The target is a glutathione S-transferase-like protein from Betaproteobacteria.

Target sequence: MKPLIRFFFRTLRILLGPVMLMKERLSRPAALRRSAEQQAEVDSQCNGLVLYQFKTCPFCIKVRQEMHRLSLPIARLDAQHDALNRTALLQGSGAAKVPCLKITSADGSVQWLTESGAIIDHLRGRFAV

Starting binder sequence: MSKKKLEKILNKITKILVFLAKIGMSFVEKLAKEGDFSEEERKEIQKDMEELMKMLEYLTGHF

Backbone model:
């Protein structure tokens, strides 16, 4: 019975995942446009930002859609299949939960922001014009 | 194939998958209650059920 249950969940993830990613692609919002100079400043600030995420996590998708809407080239690290990324996430934020935004300030200090709503509020407050 | 046609096909596939997933989840829930599972195994099943519920909520547009 245990292998049957594991097979059930594995099979559903394989079937549902592509549908979720297709829905994300088809529902992608229009991206904010900035002057080349404004966008270069945004890109520079995004160098200090990293998103730990799963491809098929709904909350991660919500954050990725907002990043696209705000034209933010934030690096995305896989915490689902990459053990090094998962370990770094656990050690930094205290939990292996996604989405999580790693914020490295100019002085080298690091903040780990959890919860998709908080992440979206941070990005909107910092980069929305 | 137009974007609207693709969206209609995806909606149909989504409805079928959500329906089948809900049936399977009911069966797994029954097995977990009646079966010979440890507390650790029940917690893992519950975690997997919660993750699947979130995926289904996203697919139905409730988010």
């Amino acid at each position: 019975m245990k292998p049957l249950i594991r097979f059930f969940f594995r099979t559903l993830r394989i079937l549902l995942g592509p549908v979720m990613l297709m829905k994300e692609r088809l529902s992608r919002p229009a991206a904010l446009r900035r002057s080349a100079e404004q966008q270069a400043e945004v890109d520079s600030q995004c160098n200090g930002l990293v998103l730990y995420q799963f491809k098929t996590c709904p909350f991660c998708i919500k954050v990725r859609q907002e990043m696209h809407r705000l034209s933010l080239p934030i690096a995305r690290l896989d915490a689902q299949h990459d053990a090094l990324n998962r370990t770094a996430l656990l050690q930094g934020s205290g939990a292996a939960k996604v989405p999580c935004l790693k914020i490295t300030s100019a002085d080298g200090s690091v903040q780990w922001l959890t919860e998709s709503g908080a992440i979206i509020d941070h990005l909107r407050g910092r980069f929305a014009v | 194939m137009s974007k609207k046609k693709l969206e209609k096909i995806l909606n149909k596939i989504t409805k079928i998958l959500v329906f089948l997933a809900k049936i399977g989840m009911s069966f797994v829930e029954k097995l977990a209650k009646e079966g010979d599972f440890s507390e650790e195994e029940r917690k893992e099943i519950q975690k997997d059920m919660e993750e699947l519920m979130k995926m289904l909520e996203y697919l139905t547009g409730h988010f």

All structures and binding effects described here are computed predictions, not measurements.

What happens when the binder changes from phenylalanine 63 to tryptophan?

Result: Predicted affinity is about the same, so the parent sequence, the best design so far, stays. In the binder's terminal loop, Phe63 only grazes target Pro58, whereas the larger ring rests against Pro58, Phe59 and Lys62, to no evident benefit.

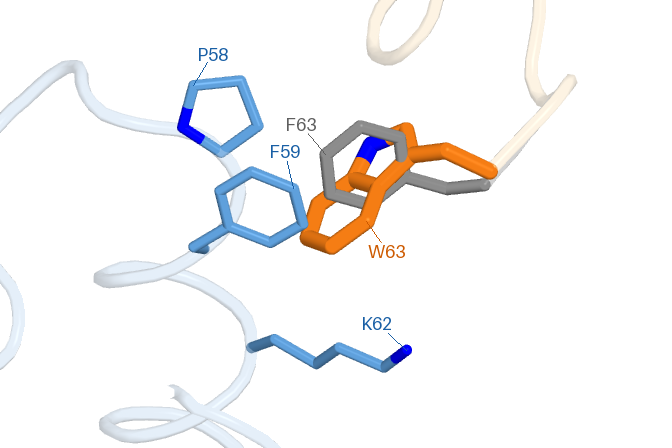
Phenylalanine 63 to tryptophan, with the old side chain gray, the new one orange, and target Pro58, Phe59 and Lys62 blue. These views use one predicted model apiece and draw its polar contacts as dashes; only those that persist from model to model count as bonds in the text.

What does aspartate 48 to asparagine do?

Result: Predicted affinity increases, and this variant becomes the parent sequence. Both side chains lie against target Phe9 from the binder's second helix, but asparagine adds a hydrogen bond to target Arg13. A neutral amide may also be easier to bury beside an aromatic ring.

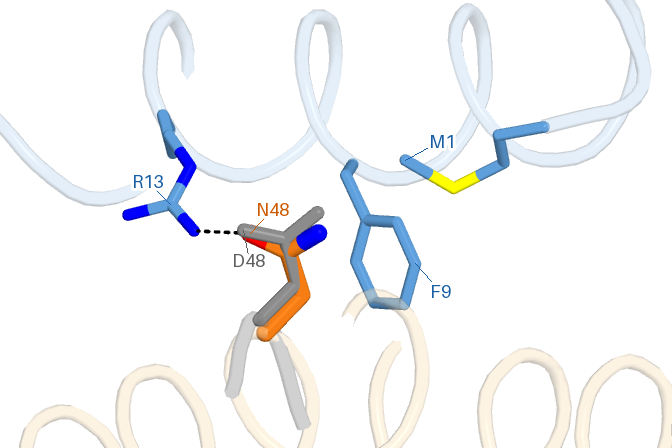
Aspartate 48 to asparagine, with target Met1, Phe9 and Arg13.

How does glutamate 51 to leucine fare alongside leucine 52 to valine?

Result: The pair is predicted to destabilize the complex and is dropped. Target Arg13 loses its salt bridge with binder Glu51 and its hydrogen bond with Asn48. The shorter Val52 gives up target Phe8, and binder Leu10 loses target Val19. Leaving the arginine without these polar partners is a plausible cost.

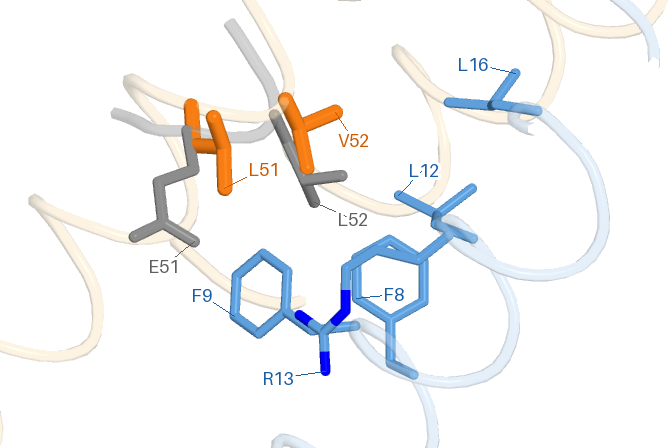
Glutamate 51 to leucine and leucine 52 to valine, with target Phe8, Phe9, Leu12 and Arg13.

What follows from glycine 24 to phenylalanine with leucine 59 to tryptophan?

Result: Predicted affinity is far lower, and neither replacement is kept. In the parent sequence, Gly24 skims target Phe8, while Leu59 fits against target Leu16, Val19 and Met20. Either bulky ring might crowd the interface, but the variant cannot be reliably placed on the target.

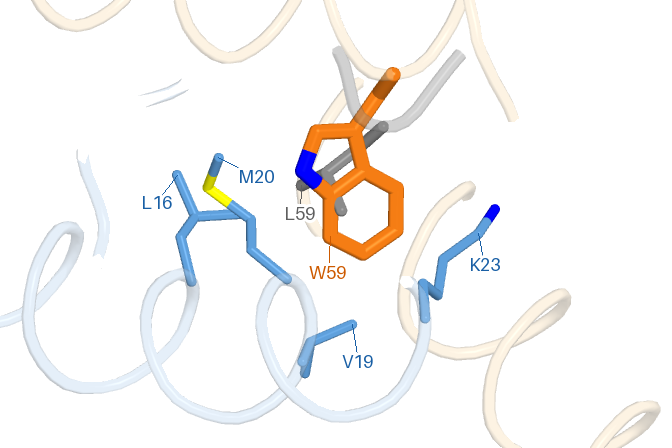
Leucine 59 to tryptophan, with target Leu16, Val19, Met20 and Lys23.

What about tyrosine 58 to glutamate with glycine 61 to leucine?

Result: The predicted effect is strongly negative, so the parent sequence stands. Binder Tyr58 contacts target Met20, Lys23, Pro58 and Ile61 and hydrogen-bonds to the Glu24 backbone, while loop residue Gly61 hardly reaches target Lys23. Glutamate probably suits the ring's largely nonpolar site poorly, though no dependable structure emerges and Leu61 may contribute.

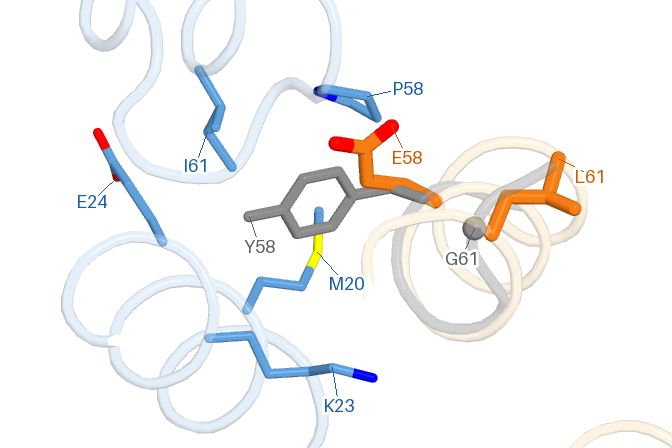
Tyrosine 58 to glutamate and glycine 61 to leucine, with target Met20, Lys23, Glu24, Pro58 and Ile61.

Does lysine 3 to glutamine make a difference?

Result: Predicted affinity is essentially unchanged, and Lys3 stays. Near the start of the binder's first helix, either residue touches target Leu26 and hydrogen-bonds to its backbone, so the charge seems unnecessary.

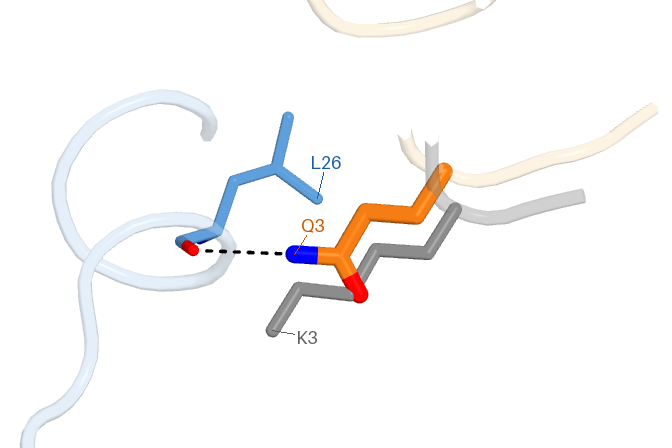
Lysine 3 to glutamine, with target Leu26.

How does the complex respond to valine 28 to isoleucine?

Result: The predicted effect is neutral, and Val28 remains. From the first helix, valine meets target Ile5, Phe8 and Phe9. Isoleucine keeps Ile5 and Phe8, apparently enough for a similar hydrophobic fit.

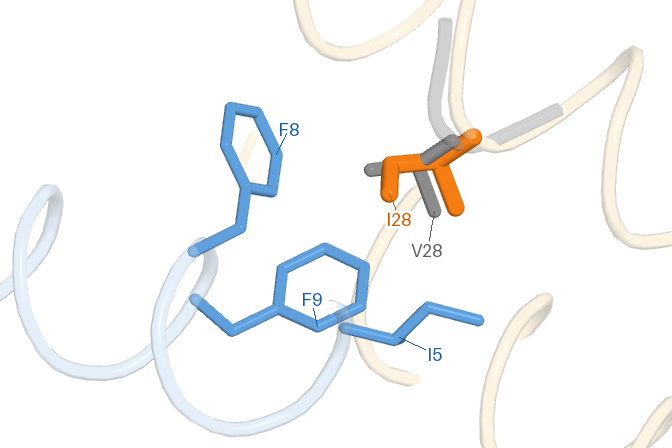
Valine 28 to isoleucine, with target Ile5, Phe8 and Phe9.

What comes of glutamate 7 to valine with leucine 59 to lysine?

Result: Predicted affinity decreases sharply, and the variant is discarded. Binder Glu7 lies against target Leu26, and Leu59 covers a hydrophobic patch from the end of the second helix. Burying a charge there is a likely penalty, but the new contacts are uncertain and neither replacement is tested alone.

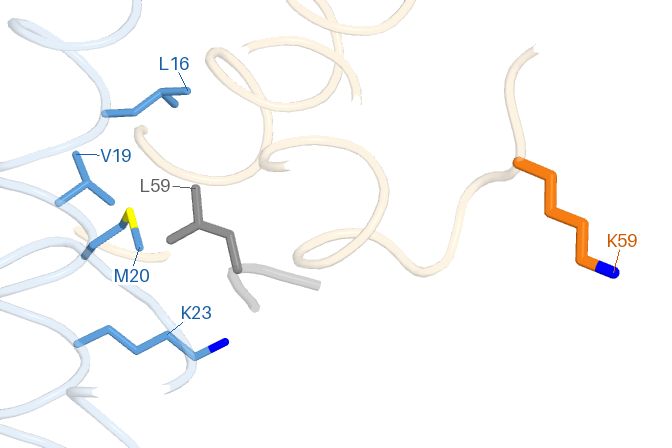
Leucine 59 to lysine, superimposed on the parent's pose, with target Leu16, Val19, Met20 and Lys23.

What is the effect of leucine 6 to proline with phenylalanine 63 to isoleucine?

Result: Predicted affinity holds roughly level, and the parent sequence is retained. Binder positions 3 and 6 both let go of target Leu26. Ile63 keeps target Pro58 and Phe59 but not Lys62, which Phe63 reaches in the current parent. Contacts at the binder's ends appear to matter little.

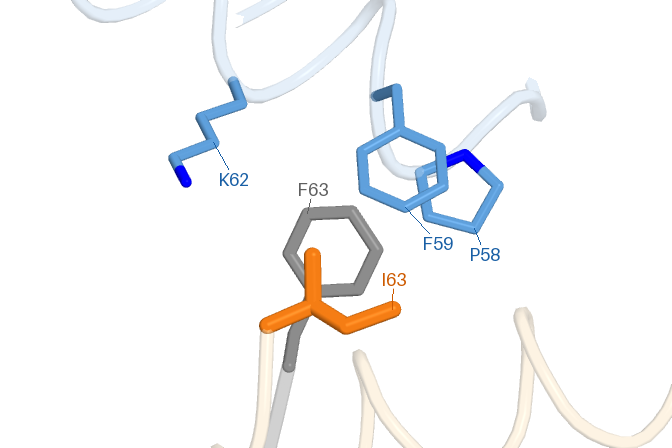
Phenylalanine 63 to isoleucine, with target Pro58, Phe59 and Lys62.

Does leucine 31 to valine change anything?

Result: There is no clear change in predicted affinity, so Leu31 stays. Valine touches target Met1 from the first helix, where leucine has no consistent contact in this parent. Meanwhile, binder Phe63 loses target Lys62.

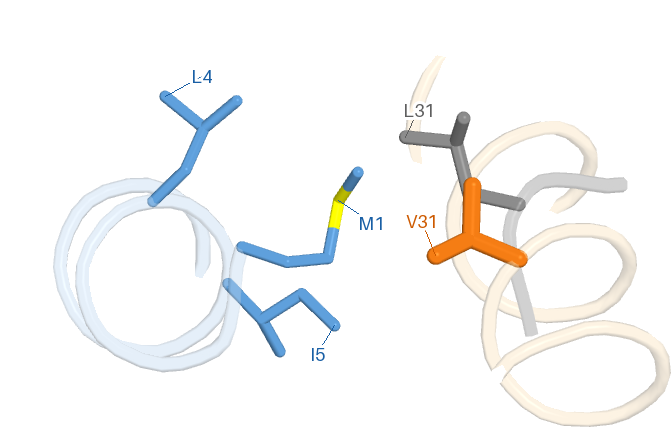
Leucine 31 to valine, with target Met1, Leu4 and Ile5.

What does the charge reversal of glutamate 7 to lysine do?

Result: The predicted effect is negligible, and Glu7 is kept. Both residues lean on target Leu26, presumably through their hydrocarbon portions. Elsewhere, binder Phe63 trades target Lys62 for Lys23, binder Lys3 loses its hydrogen bond, and binder Leu10 leaves target Val19.

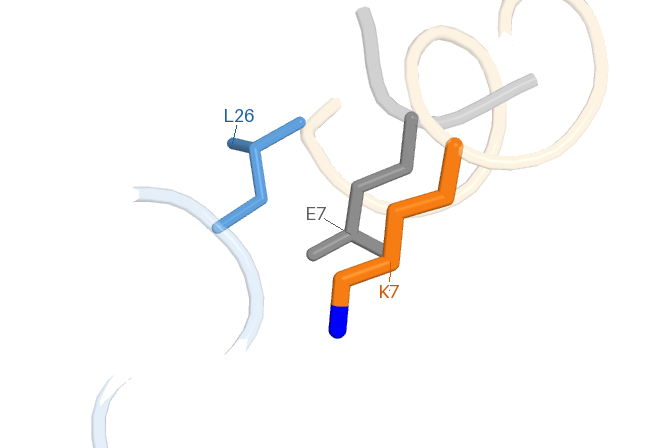
Glutamate 7 to lysine, with target Leu26.

How does leucine 10 to methionine combine with leucine 52 to valine?

Result: Predicted affinity is similar, and neither replacement is adopted. Met10 keeps target Val19 and Met22 but loses Lys23, and Val52 again loses target Phe8. Binder Met25 gains target Leu12, while contacts with target Leu26 thin out. Tolerance of valine here suggests that the earlier decrease owes more to replacing Glu51.

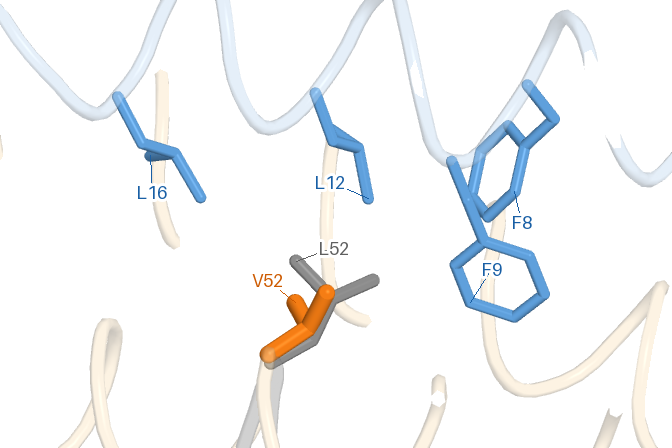
Leucine 52 to valine, with target Phe8, Phe9, Leu12 and Leu16.

What happens with valine 28 to methionine and tyrosine 58 to arginine?

Result: Together they are predicted to destabilize the complex severely and are set aside. The variant has no trustworthy bound arrangement. Methionine may fit poorly at target Ile5, Phe8 and Phe9, but both variants lacking binder Tyr58 fall far behind, suggesting that neither charge substitutes for its ring.

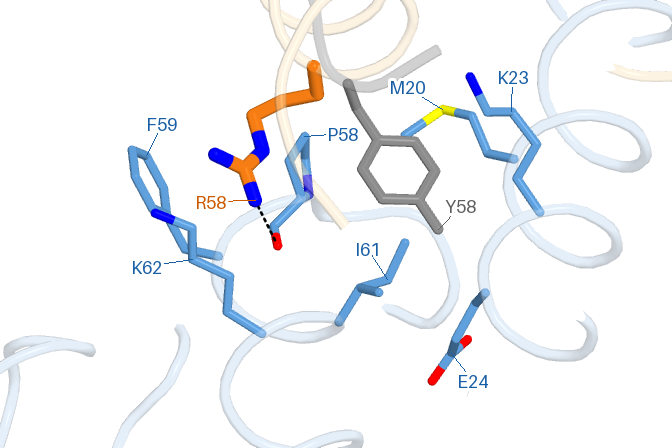
Tyrosine 58 to arginine, with target Met20, Lys23, Glu24, Pro58 and Ile61.

What about phenylalanine 37 to histidine with leucine 56 to proline?

Result: Predicted affinity is much lower, leaving the parent sequence in place. Phe37, in the loop between the binder's helices, meets target Lys2 and Ile5, and binder Leu56 meets target Leu16. Proline may disrupt the second helix, and histidine is more polar than phenylalanine, but no reliable model of the complex settles the cause.

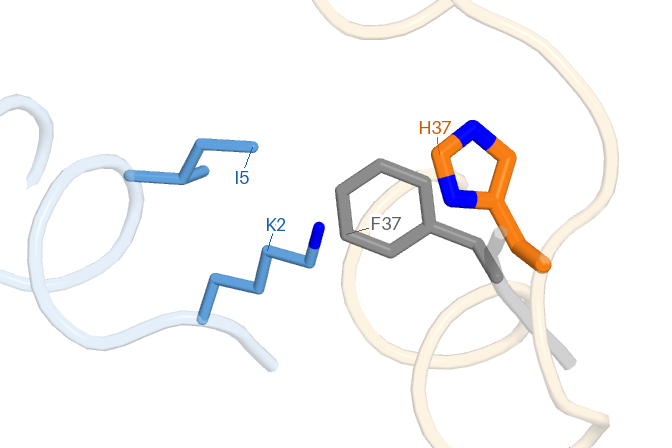
Phenylalanine 37 to histidine, superimposed on the parent's pose, with target Lys2 and Ile5.

What follows from leucine 52 to isoleucine with lysine 54 to asparagine?

Result: Predicted affinity is higher, and both replacements enter the parent sequence. Ile52 loses target Phe8, keeps Phe9 and Leu12, and gains Arg13 and Leu16. Asn54 touches target Phe59 as lysine does, and binder Met55 gains target Pro58. Isoleucine's branching may fit the target helix better, though removing the lysine's charge could also help.

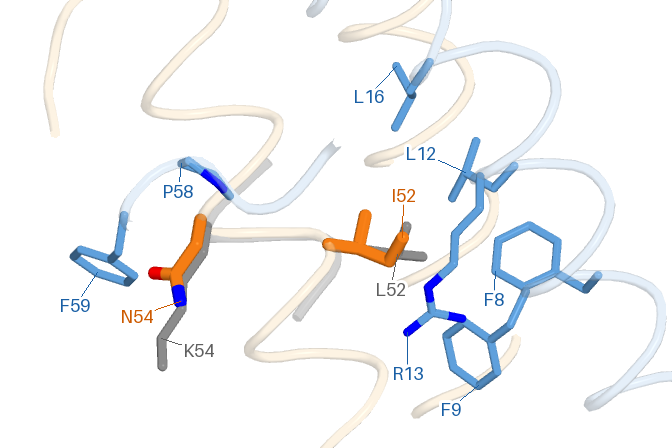
Leucine 52 to isoleucine and lysine 54 to asparagine, with target Phe9, Leu12, Arg13, Leu16 and Phe59.

How does leucine 6 to methionine fare with threonine 14 to serine?

Result: Predicted affinity scarcely moves, and the pair is not kept. Position 6 still rests on target Leu26, and position 14 still only brushes target Val19. Binder Leu59 picks up target Leu16, and binder Gly61 and Phe63 engage target Lys23, but Phe63 leaves target Pro58 and Lys62.

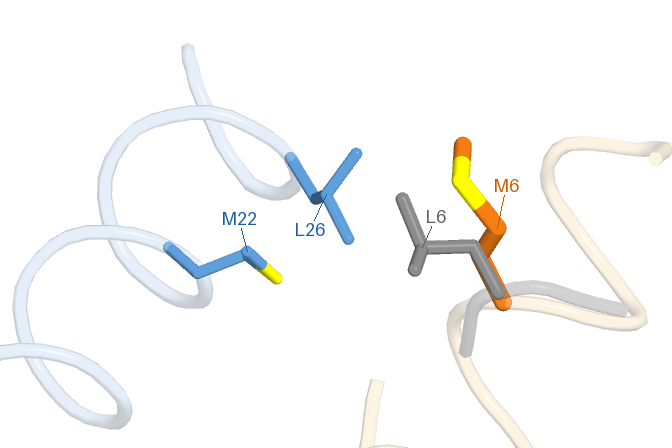
Leucine 6 to methionine, with target Met22 and Leu26.

The best design overall carries aspartate 48 to asparagine, leucine 52 to isoleucine and lysine 54 to asparagine. Its predicted affinity is far higher than the starting binder's, and its interface is modelled with confidence.

Final binder sequence: MSKKKLEKILNKITKILVFLAKIGMSFVEKLAKEGDFSEEERKEIQKNMEEIMNMLEYLTGHF

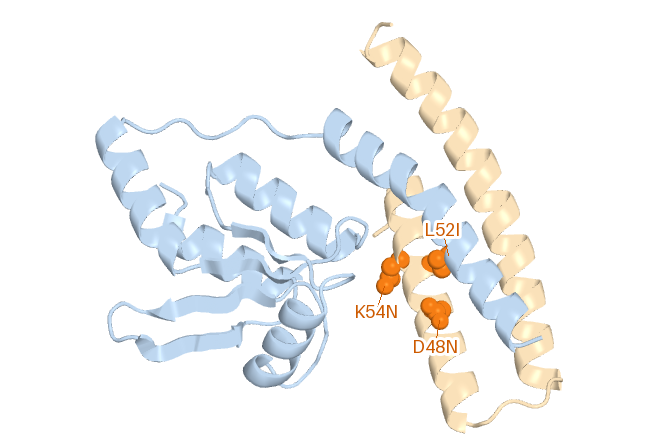
The final complex, with the target pale blue, the binder pale orange and side chains that differ from the start as orange spheres.

The predictions favor a binder that covers the target's hydrophobic helix face, from Ile5 to Met20, with nonpolar side chains such as Leu17, Val28, Ile45, Ile52, Met55, Leu56 and Leu59. They also favor tyrosine at binder position 58, bridging that helix and target Pro58 and Ile61. Target Arg13 appears best served by polar partners, binder Asn48 and Glu51. Ile52 and Asn54 are favored as a pair, while the binder's ends tolerate change without gain.

The likely things to avoid are a charge at binder position 58 or 59, bulky rings at 24 or 59, proline within the second helix, and loss of the Glu51 salt bridge. Each of these cautions is inferred from variants with paired replacements.